The target is a uracil-DNA glycosylase-like domain-containing protein from Campylobacterota.

Target sequence: MKEFHPFEPFIDKESKVLILGSFPSFASLEIGFYYGHPQNQFWKIVADVFKQKVPDTLEEKKEFLKRHHIALWDMVKGCIRENSLDSSLSSIEVNDIEKLLKTYPNIEVIFFTGRKSQQLFEKQFSHVNLPRYYLPSPSPAYRAMSFEEKVQQWKKILDYIDEVTSPNMKKKAIVSSGRKTG

Starting minibinder sequence: MTYEELVEYYVEKYREFLREKGYDPDGEVTEEILDLYGEHVEDSGDEDAADTFADVEKELYKEQ

The two are predicted to dock like this:
């Protein structure tokens, strides 16, 4: 059975950071948005990184991402399942990340939330001229690293997000660490 | 499929993993075994296994 990624990327022209997973889970499909399972640590981690309230509603999550110029997508566009769901990602078609990057030229960095997504990217898009990093998985299954340790690693995102106060939110001439404004 | 059925499916996947590694699939749940299964789940890229992990753990502890 052939399955297709049901979500459009969450992205706009101001997005600076692209975060890539592999394929949406059952819980994410149920709510129609990324990292939807309550046990997934994604929203708690990014809230801690930016020292902000954990967004709860779909609208709050979207606003959080827009505020911080974070785009979300996944590597898998489609796959063919022959038997069971989980091991059937063997005939993988990937999303056209290169086309996305051409459409959204303000993306400066890519982060992977899983080893599978990184492997898929490097197989097809190793020629892409952007810095990219693996982040420790926000999944509760990744037990080797504490929540606090994950937050420390995820702070790499801050190297690419301009948090300085300015009269214009797109202005990068002024840098002041530790201060946040709209 | 219901979320409860999905959890039950991954309880069985956990037991299959233990059999492959030479562990008793009905044996005591230990932190070391949960770490091994968690690494397997993460390496697979299976987001449903990852999402259900905590509830699978809860089901396994009910059996102890």
């Amino acid at each position: 059975m052939k399955e297709f990624h049901p979500f459009e990327p969450f992205i706009d022209k101001e997005s600076k950071v692209l975060i890539l997973g592999s394929f949406p889970s059952f819980a994410s499909l149920e709510i129609g948005f990324y990292y939807g399972h309550p046990q997934n640590q994604f929203w708690k981690i990014v809230a801690d990184v930016f020292k902000q309230k954990v967004p709860d509603t779909l609208e709050e999550k979207k606003e959080f991402l827009k505020r911080h110029h974070i785009a979300l997508w996944d590597m898998v566009k489609g796959c063919i399942r022959e038997n069971s769901l989980d091991s059937s990602l063997s005939s993988i078609e990937v999303n056209d990340i290169e086309k996305l990057l051409k459409t959204y030229p303000n993306i400066e960095v890519i982060f992977f939330t899983g080893r599978k997504s990184q492997q898929l990217f490097e197989k097809q898009f190793s020629h892409v001229n952007l810095p990219r990093y693996y982040l420790p998985s926000p999944s509760p299954a990744y037990r080797a690293m504490s929540f606090e340790e994950k937050v420390q690693q995820w702070k790499k995102i801050l190297d690419y997000i301009d948090e300085v106060t300015s009269p214009n939110m797109k202005k990068k001439a002024i840098v002041s660490s530790g201060r946040k404004t709209g | 499929m219901t979320y409860e059925e999905l959890v039950e499916y991954y309880v069985e996947k956990y037991r299959e993993f233990l059999r492959e590694k030479g562990y008793d699939p009905d044996g005591e749940v230990t932190e070391e075994i949960l770490d091994l299964y968690g690494e397997h789940v993460e390496d697979s890229g299976d987001e449903d296994a990852a999402d259900t992990f905590a509830d699978v753990e809860k089901e396994l502890y009910k059996e102890q």

Every structure and binding outcome here is a prediction from modelled complexes, not a measurement.

## Round 1

Does D46N/D51Q/F53L help binding, hurt it or make no difference? It is predicted to hurt. In the parent, here the starting design, Asp51 hydrogen-bonds to target Ser25 and His37, Phe53 rests against target Ala141 and Arg143, and loop residue Asp46 grazes target Asp86. The variant removes negative charges and an aromatic ring, and with no reliable pose, the loss cannot be assigned.

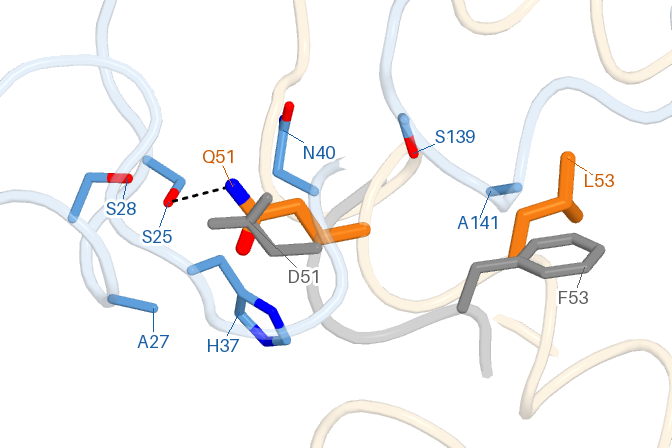
D51Q and F53L near target Ser25, His37 and Ala141, with old side chains gray, new ones orange and target residues blue. In every panel, a dashed line is a polar contact in that particular model; the text follows the consensus of the predictions, so the two can differ.

## Round 2

What would you expect from L34I/G45D/D51R? Expect much weaker binding. The parent's Leu34 leans on target Arg143, and its Gly45 backbone hydrogen-bonds to target Ser22. Branching the first, enlarging the second or reversing Asp51's charge could each be disruptive, but the variant's placement is too uncertain to tell.

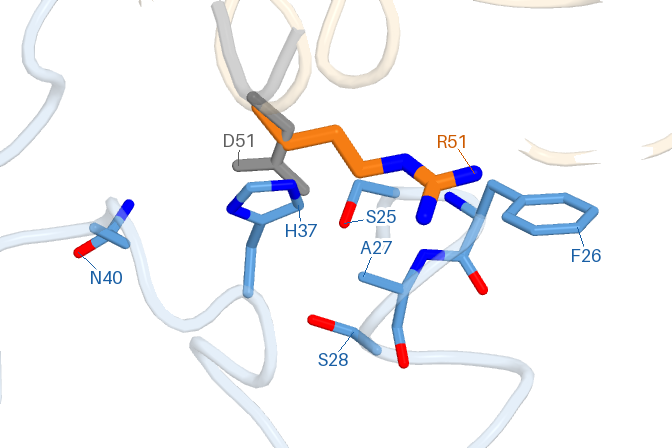
D51R, overlaid on the parent's pose, near target Ser25, His37 and Asn40.

## Round 3

Does E42L/E47M/A50G enhance affinity, reduce it or leave it alone? It is predicted to enhance it, and becomes the parent. In binder helix 2, Leu42 gives up glutamate's hydrogen bonds to target Ser137 and Ser139 but still sits against Ala141 and Tyr142. In helix 3, Met47 loses the bond to target Ser22 while staying against Ser25.

Binder position 50 remains peripheral, Phe53 gains contact with target Pro140, and Asp51 loses its backbone bond to target His37. Nonpolar side chains may be cheaper to bury here than carboxylates, though no mutation is isolated.

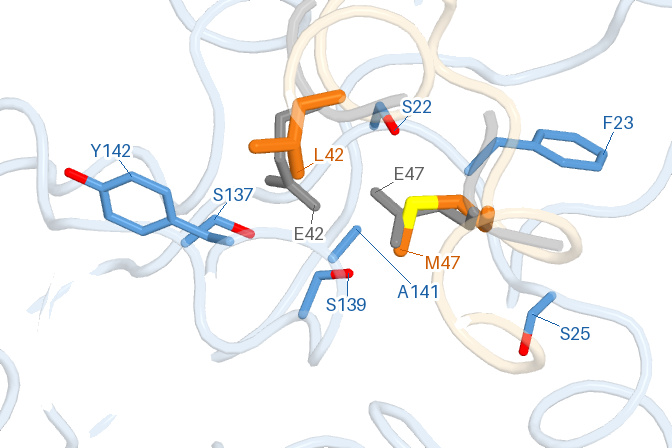
E42L and E47M among target Ser22, Ser25, Ala141 and Tyr142.

## Round 4

If the binder carried E39D/L42Y, would it bind more strongly? No, it is predicted to weaken. The parent's Glu39 has no lasting target contact, whereas Leu42 fits against target Ala141 and Tyr142. Tyrosine may be too bulky there, but the pose is unresolved and the accompanying aspartate could also contribute.

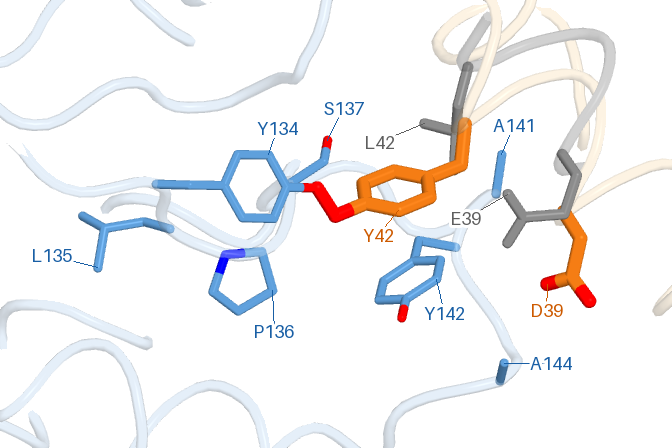
L42Y and E39D near target Ser137, Ala141 and Tyr142.

## Round 5

How does Y10Q/D55P affect the bound state? It is predicted to destabilise it, leaving no dependable pose. The parent's Asp55 hydrogen-bonds to target Gln39; proline cannot reproduce that side-chain chemistry and may distort helix 3. Binder Tyr10 has no persistent target contact, though it might support the fold.

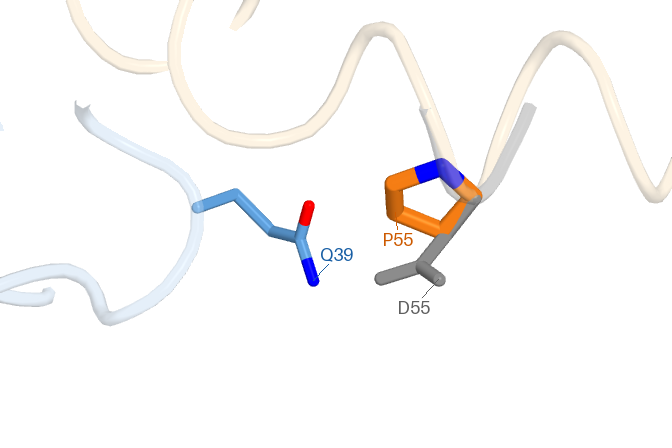
D55P beside target Gln39.

## Round 6

How does D51S stack up against the parent? It falls behind in predicted binding and cannot be placed with confidence. Binder Asp51 hydrogen-bonds to target Ser25 and lies against His37. Serine is polar too, but shorter and uncharged, so polarity alone appears insufficient.

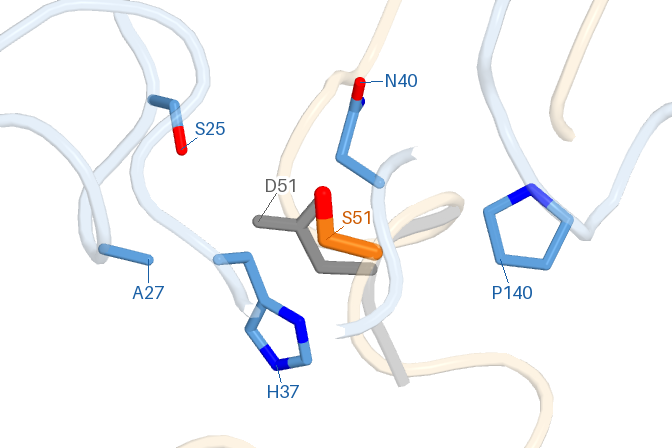
D51S near target Ser25, His37 and Asn40.

## Round 7

Is L42E/D51E helpful, harmful or neutral? Harmful, the prediction says. Restored binder Glu42 hydrogen-bonds to target Tyr134 and the Ser137 backbone, while Glu51 keeps Ser25 and adds bonds to Asn40 and His37. However, binder Leu34 loses contact with target Arg143, and Phe53 with target Pro140. The new hydrogen bonds may not repay the lost packing and the cost of burying charge.

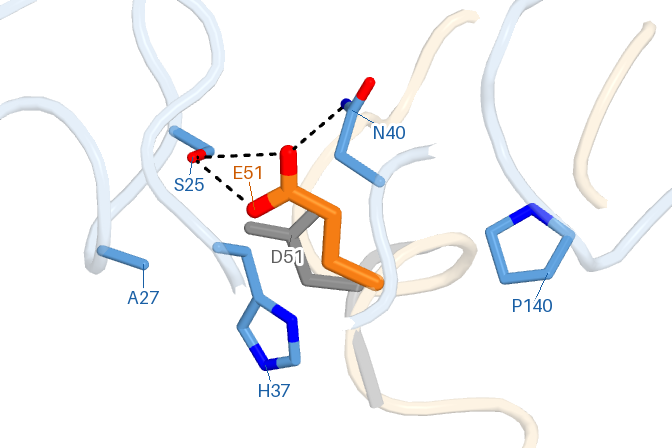
D51E near target Ser25, His37 and Asn40.

## Round 8

What should happen with G50A/D51E? Expect weaker binding. Binder Ala50 forms a backbone hydrogen bond to target Ser139, which glycine only brushes, and Glu51 keeps aspartate's contacts with target Ser25 and His37. These contacts do not explain the decline. Glu51 is shared with the previous round, which casts suspicion on its extra length without isolating it.

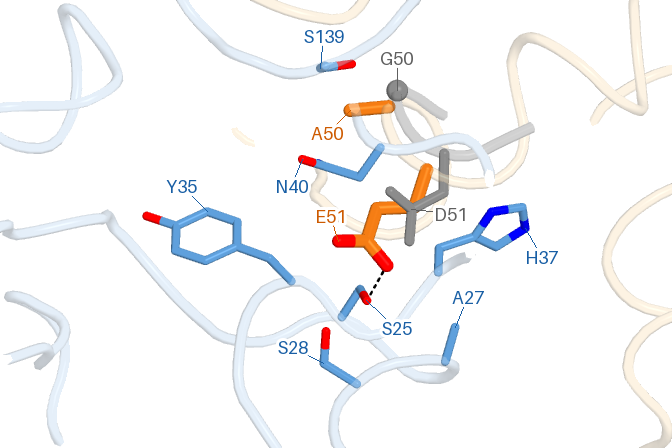
D51E and G50A near target Ser25, His37 and Ser139.

## Round 9

Would you class E57R as affinity-enhancing, affinity-reducing or neutral? It is predicted to be strongly enhancing, and is carried forward. In helix 3, the mutation replaces a salt bridge to target Arg143 with a nearby positive charge, normally a poor trade. Binder Asp51 regains its backbone bond to target His37, while Leu34 loses contact with Arg143. The binder may sit differently, but the contacts do not account for so large a gain.

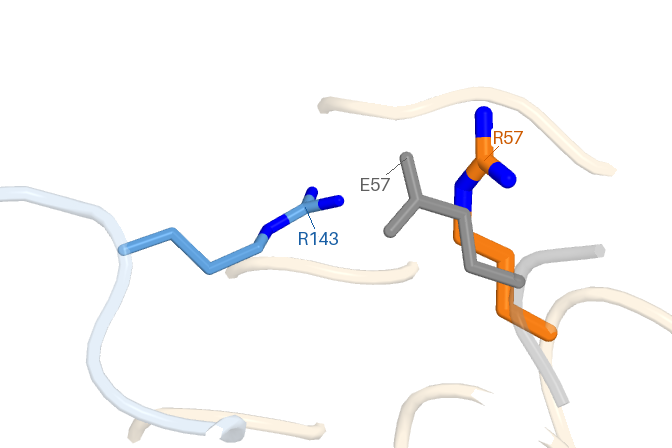
E57R beside target Arg143.

## Round 10

Would D51M strengthen binding? No, it is predicted to weaken greatly, with no trustworthy pose. Methionine cannot replace binder Asp51's side-chain hydrogen bond to target Ser25. Alongside the other replacements at this position, this suggests that the site beside target His37 prefers a short carboxylate.

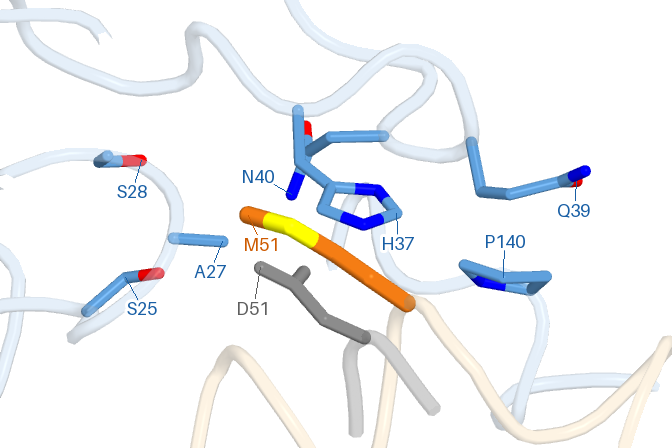
D51M near target Ser25, His37 and Asn40.

## Round 11

What does Y3L/E20T/G38P do to the bound state? It is predicted to destabilise it severely. In helix 1, the parent's Tyr3 touches target Phe26 and His37 and hydrogen-bonds to the latter, while Glu20 has no stable target contact. Leucine lacks tyrosine's ring and hydroxyl, and proline could bend helix 2 where Gly38 skims target Ala141. Without a credible pose, both explanations remain guesses.

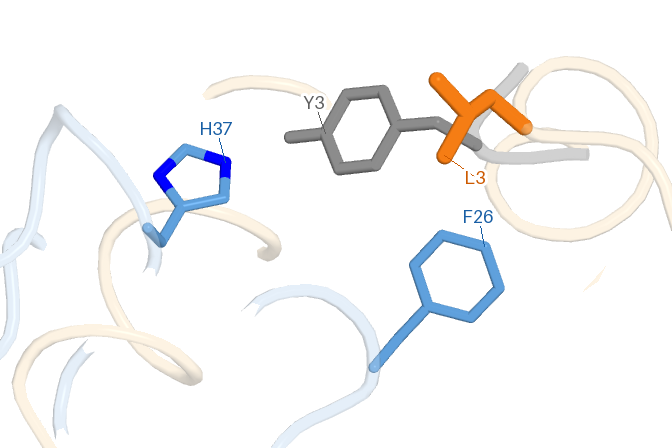
Y3L, overlaid on the parent's pose, beside target Phe26 and His37.

## Round 12

Where does S44H stand relative to the parent? Behind it, in predicted binding. Near the end of helix 2, binder Ser44 lightly touches target Ser87 and Lys116, and histidine retains only the glancing contact with Lys116. The ring adds bulk for no apparent return, though such faint contacts explain little.

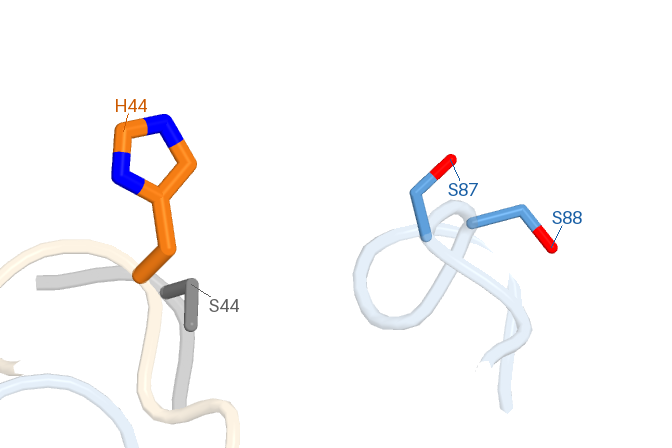
S44H near target Ser87 and Ser88.

## Round 13

Does E31Y help, hurt or change nothing? It is predicted to hurt. Binder Glu31, in helix 2, forms a salt bridge with target Arg143. Tyrosine can stack against arginine, but here it hardly reaches it, so the charge pairing seems to be lost without compensation.

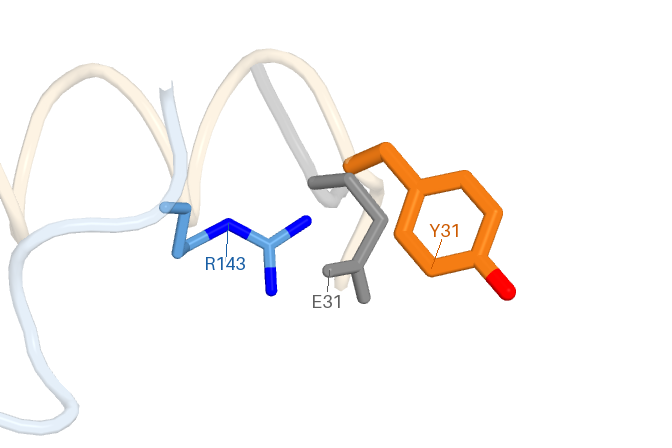
E31Y beside target Arg143.

## Round 14

What would you expect of E8Q/G38A? Expect stronger binding, and this variant becomes the parent. Binder Ala38 settles against target Ala141, which glycine only skimmed. Its methyl plausibly fills a small gap, and alanine also favors helix formation. Binder position 8 has no sustained target contact before or after, but losing its charge may contribute too.

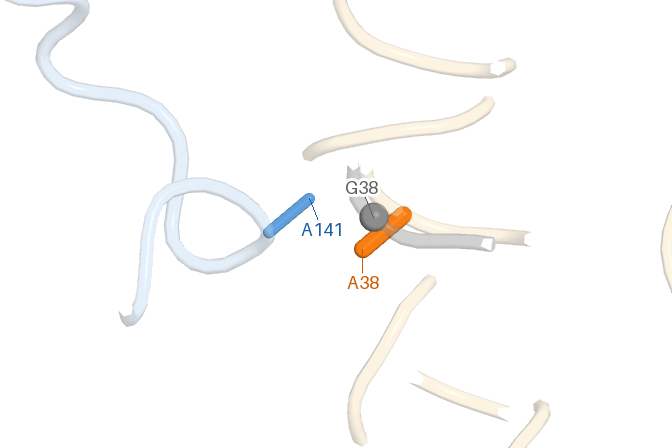
G38A beside target Ala141.

## Round 15

Does D35R/D46Q/D48S raise affinity, lower it or preserve it? It is predicted to lower it sharply. The parent's Asp35 pairs with target Arg143, Asp46 now hydrogen-bonds to target Ser84 and touches Leu85, and Asp48 bonds to target Ser25 and the Phe26 backbone. All these carboxylates go at once and no convincing pose emerges, so their individual importance is unclear.

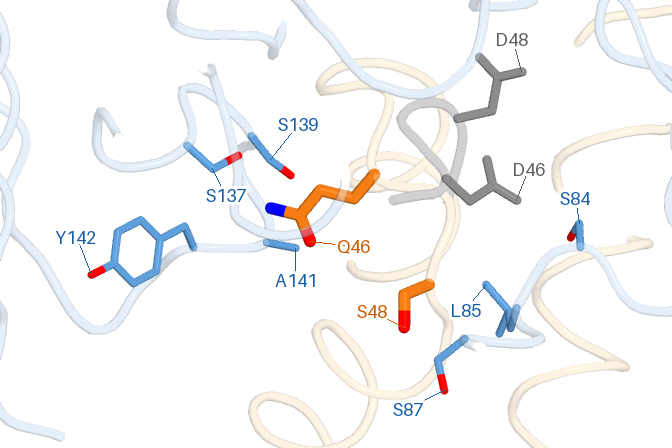
D48S and D46Q, overlaid on the parent's pose, with target Ser84, Leu85, Ser139 and Tyr142.

## Round 16

If the binder carried G45A, would its grip tighten? No, it is predicted to loosen greatly. In the loop between helices 2 and 3, binder Gly45 makes a backbone hydrogen bond to target Ser22. Alanine loses it and merely grazes target Ser22, Phe23, Leu89 and Lys116. This turn probably needs glycine's small size or backbone freedom.

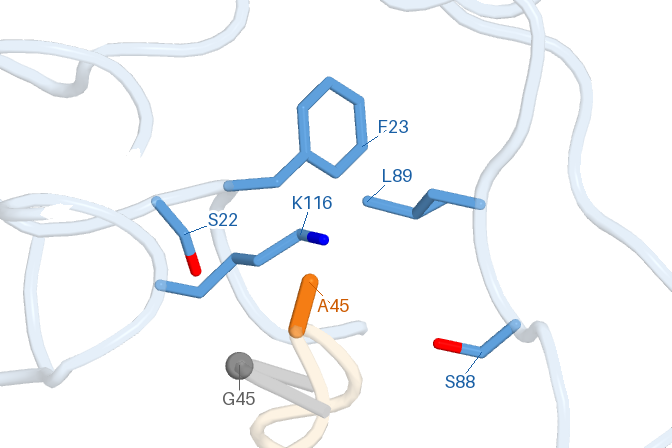
G45A among target Ser22, Phe23, Leu89 and Lys116.

## Round 17

How would you describe the effect of D46H on the bound state? It is strongly destabilising in the model. Binder Asp46's contacts with target Ser84 and Leu85 give way to a faint touch on Arg81, and the pose shifts. Binder Tyr3 leaves target His37, and Gly45 loses its bond to target Ser22. New packing of binder Glu39 on target Tyr142, and of binder Met47 on target Phe23, apparently cannot compensate. Asp46 seems to hold the loop in position.

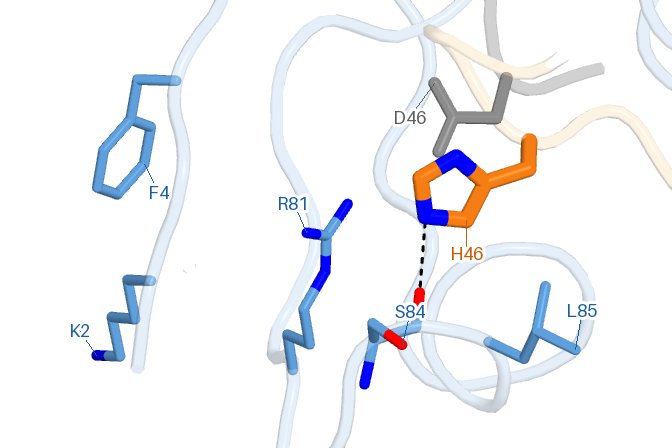
D46H near target Arg81, Ser84 and Leu85.

## What the target asks of a binder

The best design comes from round 14 and carries E8Q/G38A/E42L/E47M/A50G/E57R. Its modelled interface is confident, and its predicted binding is far better than the start's.

Final sequence: MTYEELVQYYVEKYREFLREKGYDPDGEVTEEILDLYAEHVLDSGDMDAGDTFADVRKELYKEQ

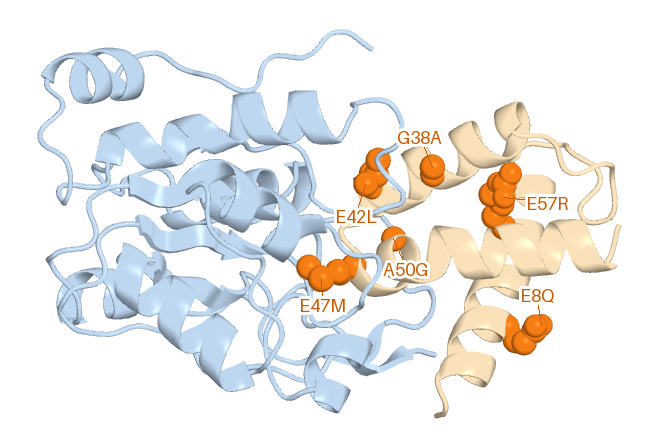
The final complex, with the target pale blue, the binder pale orange and side chains changed from the start as orange spheres.

The predictions favor a glycine at binder position 45, against target Ser22, followed by short carboxylates: Asp46 for target Ser84, Asp48 for Ser25 and the Phe26 backbone, and Asp51 for His37 and Asn40. Single mutations support Gly45, Asp46 and Asp51, while Asp48 changes only in combination.

Around target Ala141 and Tyr142, the favored design uses nonpolar Ala38, Leu42 and Phe53. Binder Met47 lies against target Ser25 and Tyr35, Tyr3 meets target His37, and Leu6 meets target Phe26. Binder Lys13, His40 and Ser44 gather around target Leu85. Target Arg143 is paired with acidic binder Glu31 and Asp35, yet arginine is preferred to glutamate at binder position 57, for reasons that remain unclear.

The predictions argue against adding bulk at binder positions 44 to 46, replacing Asp51 or giving up Glu31's charge. More tentatively, they discourage prolines within the helices and trading Leu42 for a larger or charged residue, even one that adds hydrogen bonds.